# Fitting a minibinder to a CENP-V/GFA domain

A site that mixes exposed hydrophobic side chains with charges and open backbone poses a chemical problem: a binder must cover the greasy surfaces without stranding polar groups away from water. Here the site belongs to a CENP-V/GFA domain-containing protein from Alphaproteobacteria, and the partner is a helical minibinder of 69 residues. All structures and binding outcomes below are computed, and none comes from an experiment.

Target sequence: MSGDSETYQGICYCGACSVSAAGKPMVMAYCHCHSCRKWHSAPVNAWCLWSADNVSLSGPTVQSDKNDESHRVSCGKCGGALVNIKPGKDIVAVYAMSLDESGLSFEPTFHIFYGERVFDMADGLPKWKTVPTSFGGDGVAMPEPDKTGWISLNTRAQG

Starting binder: GISLEEMLKSVYNGIGLETLIEKLRNKGMSLEEVKEALEELKEFVKGNEELKKKVEEALEIIEEKLKEQ

The predicted pose of the binder on its target:
Amino acid sequence: MSGDSETYQGICYCGACSVSAAGKPMVMAYCHCHSCRKWHSAPVNAWCLWSADNVSLSGPTVQSDKNDESHRVSCGKCGGALVNIKPGKDIVAVYAMSLDESGLSFEPTFHIFYGERVFDMADGLPKWKTVPTSFGGDGVAMPEPDKTGWISLNTRAQG
Amino acid sequence: GISLEEMLKSVYNGIGLETLIEKLRNKGMSLEEVKEALEELKEFVKGNEELKKKVEEALEIIEEKLKEQ
């Protein structure tokens, strides 16, 4: 039985949808993949994982599926991104910014799909090109960048 | 291998560490591969003390099984 009774609550931009997450997240991390960047219109996605039993949504949500791998949920009124629920899985990814001002301390422990990044983050956290081999990725750890900042994606071949 | 989400759910729900190991072995993972997955999981969940402890317990069982080989 969990001893943590804290509940984190957040709302979308317009306030019509809310998300509630009970207890400490299992994982907090960054994803740099192209799909996250496109959907969020942002250089990186900060996300948290919880058991589905601990997450509640309310309000007029809509879902957007590109494929069977993810189930992206946002507010049907303002478009604010809330969670990713993959069918058949009992784990919910709650986008950290949907819990902005909830009292949650975002303390990420790693980066995934760092090979697809557009923005370097010199934060000292482990950085995986995709994900570890154990979880179906290429298992390549990437070096810590020298500085935080934007990356050119179209590097010319000559010096 | 196994998805991070599937592994998290199994550890979180406490389905029994021997049962978890058997499930992973049935997916074709060697004991060494199970250990690697649990070590990576431990790093991923290290901000959650309760879950970290469960992963550490699973690692102790794996180490015992590896010594029996």

Substitutions are always in the binder. Each variant is compared with its parent, the best design so far, which stays in place unless a variant improves on it.

## 1. Glu43 to Arg and Val45 to Leu

In helix 3, Glu43 grazes target Thr109, and Val45 grazes target Met26 and Val27. Do these substitutions reduce affinity?

Result: Yes, predicted affinity falls sharply. No reliable bound pose emerges, so contacts cannot explain the loss.

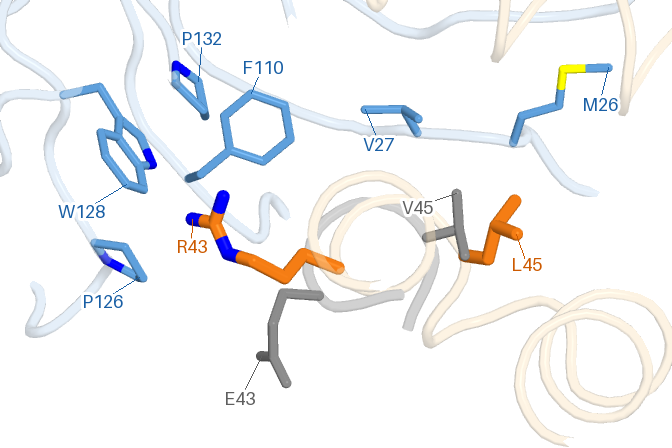
Val45 to Leu and Glu43 to Arg, overlaid on the parent's pose, with old side chains gray, new ones orange, and target Met26, Val27, Phe110 and Trp128 blue. Throughout, dashed lines are the polar contacts of just the one model drawn; the description keeps to bonds found in a majority of the models.

## 2. Gly47 to Asn and Glu60 to Lys

Neither Gly47, in a loop, nor Glu60, in helix 4, steadily touches the target. Does this pair weaken binding?

Result: No, it strengthens predicted binding, and both substitutions carry forward. Asn47 hydrogen-bonds to the backbone of target Glu107, and binder Glu5 gains a salt bridge with target Lys86. The new amide plausibly anchors the loop, though Lys60, without steady contacts, could help indirectly.

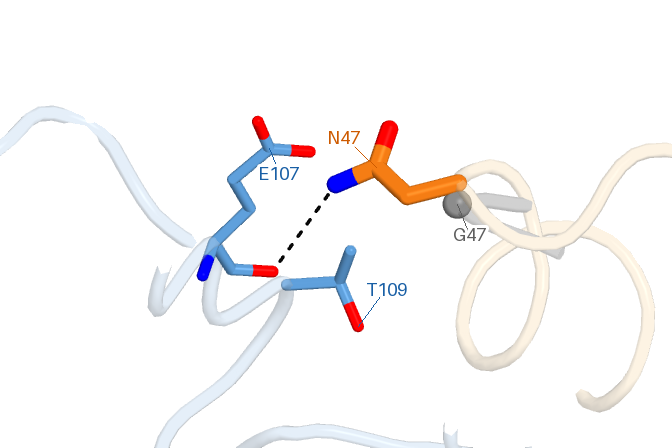
Gly47 to Asn, with target Glu107 and Thr109.

## 3. Ile2 to Tyr and Glu36 to Gln

Ile2, near the N-terminus, brushes target Ser134, Phe135 and Gly136, while Glu36 in helix 3 brushes that same serine. Would this change mature affinity?

Result: No, modelled affinity erodes. Both positions remain marginal, and Tyr2 no longer reaches target Gly136. These small differences offer no clear explanation.

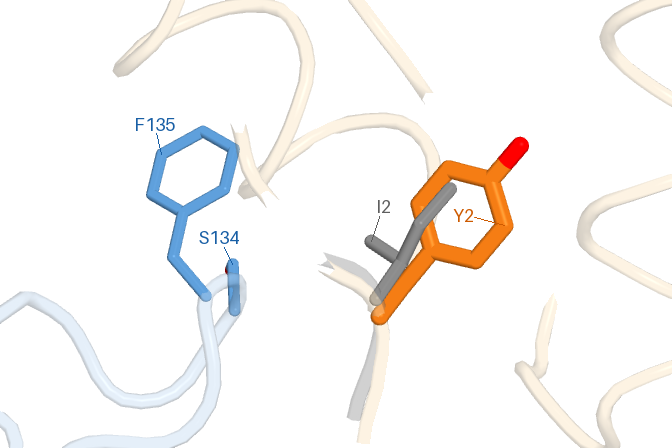
Ile2 to Tyr, with target Ser134 and Phe135.

## 4. Glu36 to Ser and Phe44 to Leu

Glu36 skims target Ser134. Phe44, in helix 3, rests against target Phe110, Pro132 and Phe135 and makes a backbone hydrogen bond to target Thr109. Does this variant bind more strongly than the parent?

Result: No, predicted binding weakens. Leu44 keeps the same partners, but Ser36 has none, and binder Glu5 loses its salt bridge. Leucine may fill the aromatic patch less well, though its effect is not isolated.

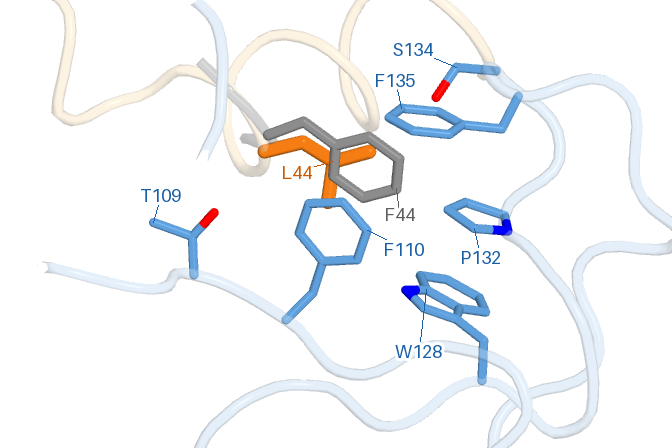
Phe44 to Leu, with target Thr109, Phe110, Pro132 and Phe135.

## 5. Leu4 to Glu and Leu51 to Tyr

Leu4 in helix 1 lies against target Phe135, and Leu51 in helix 4 against target Met26. Will the target be bound less tightly?

Result: Yes, far less tightly in the model, and in a different pose. Tyr51 still meets the methionine, but Glu4 has no steady contact. A carboxylate probably makes a poor partner for the phenyl ring, and tyrosine's bulk may contribute.

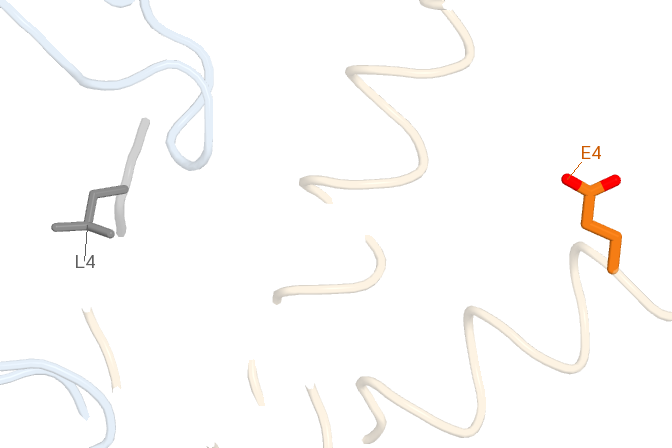
Leu4 to Glu, with the parent overlaid on the variant's pose.

## 6. Leu51 to Ala and Leu59 to Ile

In helix 4, Leu51 touches target Met26, while Leu59 has no steady target partner. Do these substitutions reduce affinity?

Result: Yes, computed affinity drops. Neither new residue holds the target, and binder Tyr12 loses target Ser51 and Asn54. Alanine seems too short to reach the methionine, and contacts gained elsewhere apparently fail to compensate.

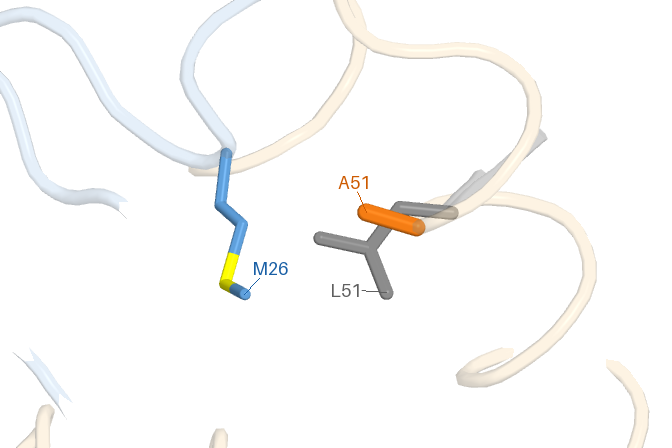
Leu51 to Ala, with target Met26.

## 7. Gly1 to Leu and Lys9 to His

The terminal Gly1 makes no lasting contact. Lys9, in helix 1, lies against target Asp90 and forms a salt bridge with it. Does this pair weaken binding?

Result: No, predicted binding looks unaffected, and the parent stays. His9 hydrogen-bonds to target Asp90 and touches both it and neighboring Ile91, perhaps offsetting the lost salt bridge. Leu1 only skims the target loop around Ser134.

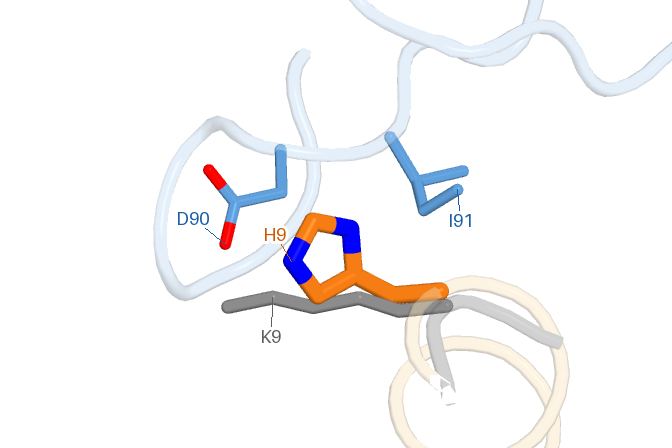
Lys9 to His, with target Asp90 and Ile91.

## 8. Ser3 to Tyr and Phe44 to Tyr

Loop residue Ser3 hydrogen-bonds to target Lys89, and Phe44 occupies the aromatic patch. Would this count as affinity maturation?

Result: No, predicted affinity erodes severely. Tyr3 trades its hydrogen bond for contact with target Phe135 and Gly136. Tyr44 hydrogen-bonds to target Trp128 but loses target Pro132. Burying a hydroxyl may cost more than its bond repays, and losing the serine may also hurt.

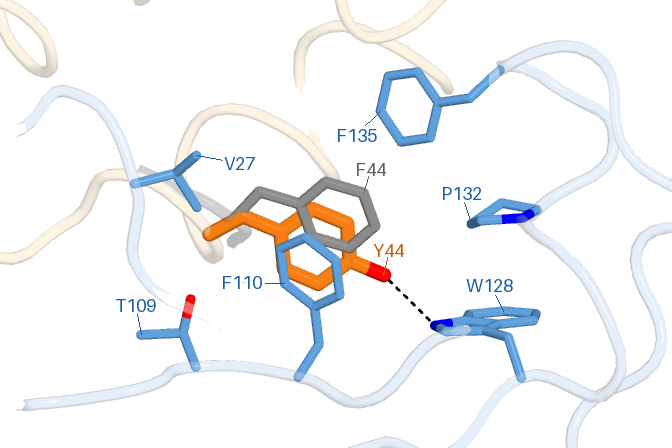
Phe44 to Tyr, with target Phe110, Trp128, Pro132 and Phe135.

## 9. Ser3 to Asp and Asn47 to Val

Both loop residues make hydrogen bonds, Ser3 to target Lys89 and Asn47 to the backbone of target Glu107. Does replacing them bring stronger binding?

Result: No, modelled binding weakens greatly. Asp3 scarcely reaches the lysine, Val47 settles on target Val27 and Met28, and binder Phe44 loses its backbone bond. The new hydrophobic contact apparently cannot replace these polar anchors.

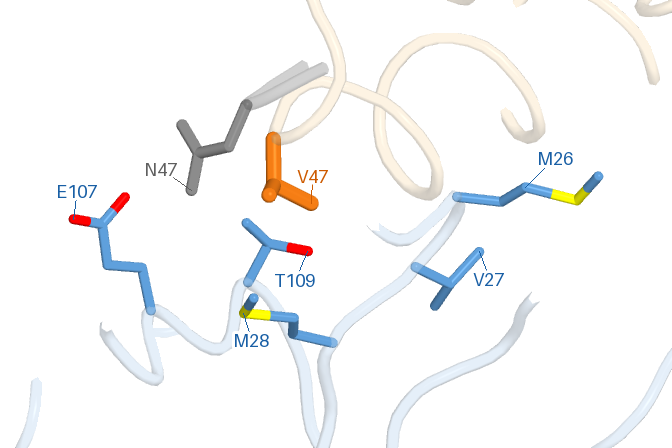
Asn47 to Val, with target Val27, Met28, Glu107 and Thr109.

## 10. Lys9 to Met and Glu40 to Asp

Lys9 pairs with target Asp90, and Glu40 in helix 3 leans on target Pro132 and Phe135. Will the target be held less tightly?

Result: No, more tightly by prediction, and this variant becomes the parent. Met9 gives up the salt bridge but spans target Met26, Ser51, Asp90 and Ile91. The shorter Asp40 keeps its packing and adds a hydrogen bond to target Ser134. Broader nonpolar coverage, the added bond, or both could explain the gain.

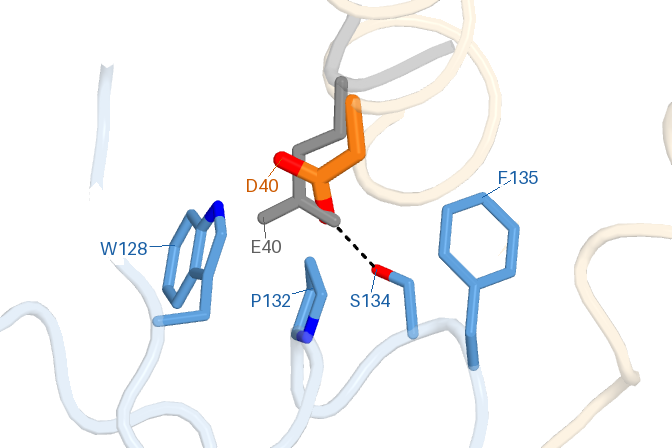
Glu40 to Asp, with target Trp128, Pro132, Ser134 and Phe135.

## 11. Glu36 to Met and Phe44 to Asp

Glu36 lightly touches target Ser134, while Phe44 nests among target Phe110, Pro132 and Phe135. Do these substitutions reduce affinity?

Result: Yes, predicted affinity falls steeply, and no dependable pose is found. Putting a small charged group in place of a ring on a hydrophobic patch is the likelier cause, though no contacts confirm it.

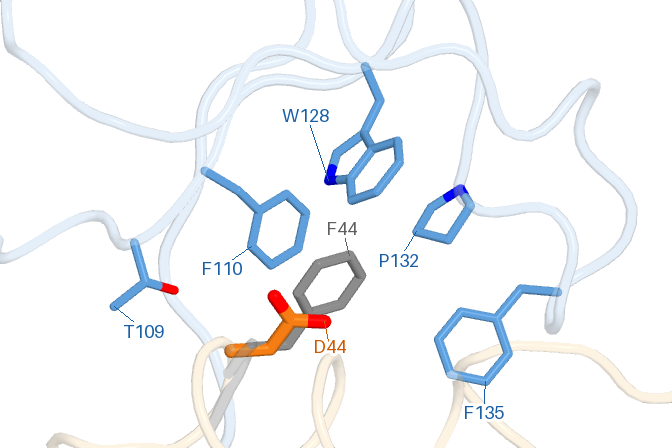
Phe44 to Asp, with target Phe110, Trp128, Pro132 and Phe135.

## 12. Gly16 to Asp and Leu20 to Met

Gly16, in a loop, and Leu20, in helix 2, have no lasting contact with the target. Does changing them weaken binding?

Result: No, computed binding strengthens, and both substitutions are kept. Neither new residue engages the target, but binder Leu41 now meets target Phe135. A subtle adjustment of the helical bundle is possible, although the contacts leave the cause uncertain.

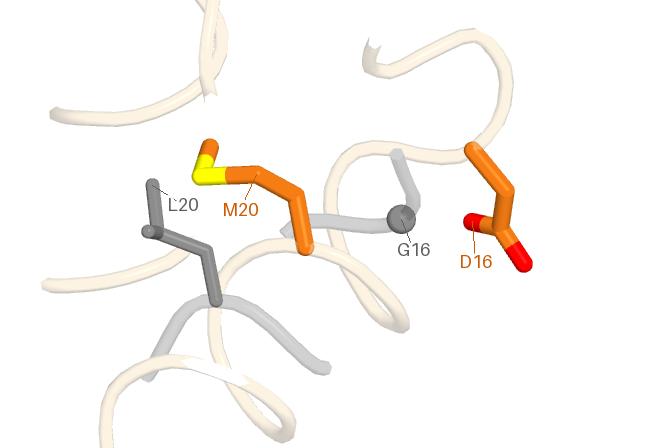
Gly16 to Asp and Leu20 to Met, with no target residue near enough to draw.

## 13. Leu4 to Phe and Phe44 to Ile

Both residues touch target Phe135, and Phe44 also meets target Thr109, Phe110 and Pro132. Would this change mature affinity?

Result: No, expected affinity erodes badly. Phe4 adds target Leu49, and Ile44 exchanges target Pro132 for Val27. Binder Leu8 loses that valine, and binder Glu5 its salt bridge. The altered shapes may disturb how helix 1 sits.

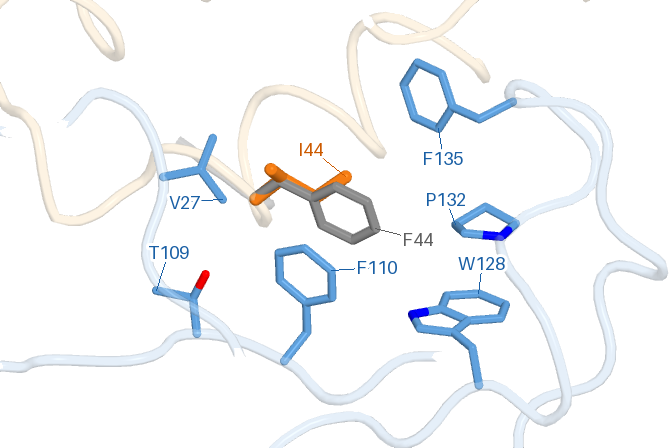
Phe44 to Ile, with target Val27, Phe110, Pro132 and Phe135.

## 14. Ala37 to Tyr and Leu51 to Phe

Ala37 in helix 3 just reaches target Ser134 and Phe135, and Leu51 rests on target Met26. Do the two rings bring stronger binding?

Result: No, predicted binding is much weaker. Both rings lie against those same partners, but binder Met7 loses target Phe135 and binder Met9 loses target Met26. The added bulk may displace existing packing.

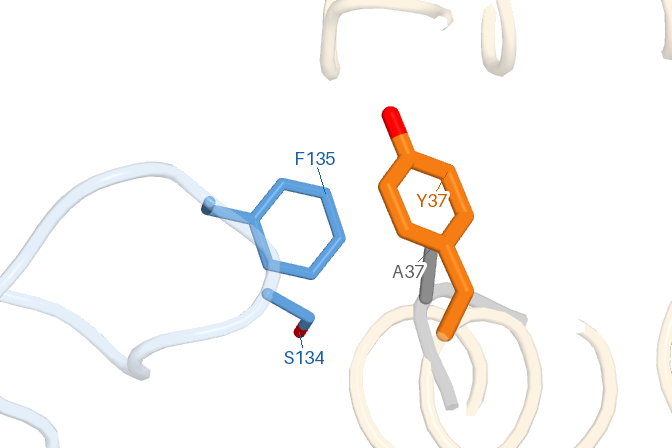
Ala37 to Tyr, with target Ser134 and Phe135.

## 15. Phe44 to Ile and Asn47 to Asp

Phe44 sits in the aromatic patch, while Asn47 bonds to the backbone of target Glu107 and touches target Thr109. Will the target be bound less tightly?

Result: Yes, far less tightly in the prediction. Ile44 again trades target Pro132 for Val27. Asp47 makes a backbone hydrogen bond with target Lys24 but brings negative charge close to target Glu107. Repulsion and poorer fit probably both contribute.

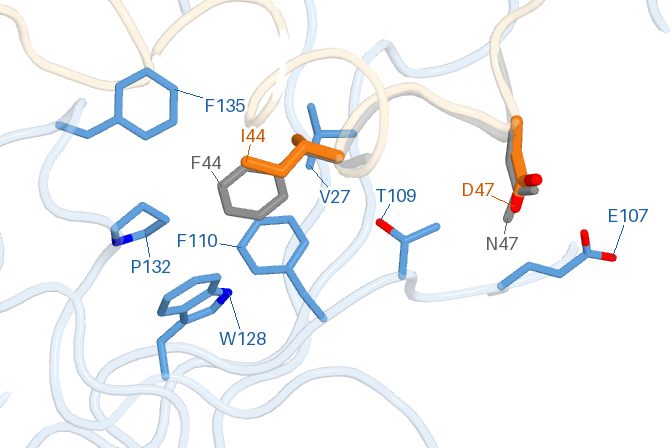
Phe44 to Ile and Asn47 to Asp, with target Val27, Glu107, Phe110 and Phe135.

## 16. Val45 to Tyr and Leu51 to Trp

Val45 brushes target Met26 and Val27, and Leu51 contacts the same methionine. Do these substitutions reduce affinity?

Result: Yes, modelled affinity drops greatly, leaving no trustworthy pose to inspect. Two large rings may crowd this target strand.

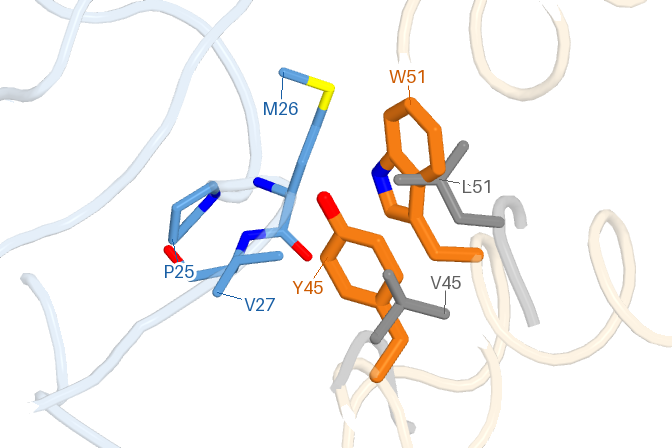
Val45 to Tyr and Leu51 to Trp, overlaid on the parent's pose, with target Pro25, Met26 and Val27.

## What the target asks of a binder

The best design is variant 12, predicted to bind far better than the start, with a confidently modelled interface. It carries Lys9 to Met, Gly16 to Asp, Leu20 to Met, Glu40 to Asp, Gly47 to Asn and Glu60 to Lys.

Final binder: GISLEEMLMSVYNGIDLETMIEKLRNKGMSLEEVKEALEDLKEFVKNNEELKKKVEEALKIIEEKLKEQ

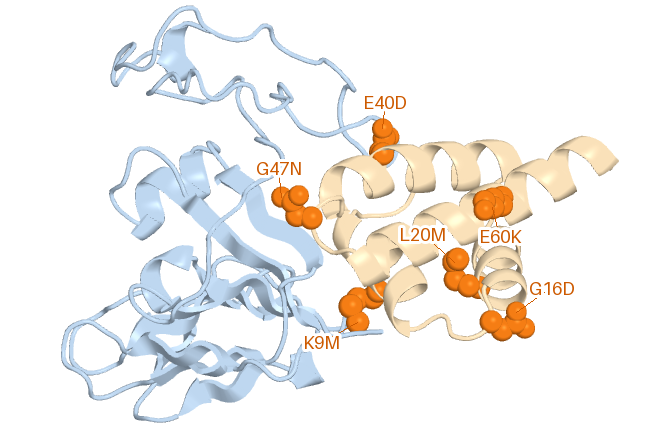
The final complex, with the target pale blue, the binder pale orange, and side chains that differ from the start as orange spheres.

The predictions favor well-fitted hydrophobic side chains on two patches. Binder Phe44 covers target Phe110, Pro132 and Phe135, with binder Leu4, Met7 and Leu41 also meeting that last ring. Binder Leu8, Met9, Tyr12 and Leu51 gather around target Met26.

Around these patches, they favor matched polar groups: binder Asn47 and Asn48 for the target backbone at Glu107 and Pro25, binder Asp40 for target Ser134, binder Tyr12 for target Asn54, and binder Glu5 for target Lys86.

Because the substitutions come in pairs, individual preferences remain inferences. Still, the predictions favor keeping phenylalanine at binder position 44, leucine at 51 and a neutral amide at 47. They disfavor negative charge at 4, 44 or 47, and extra bulk at 37, 45 or 51.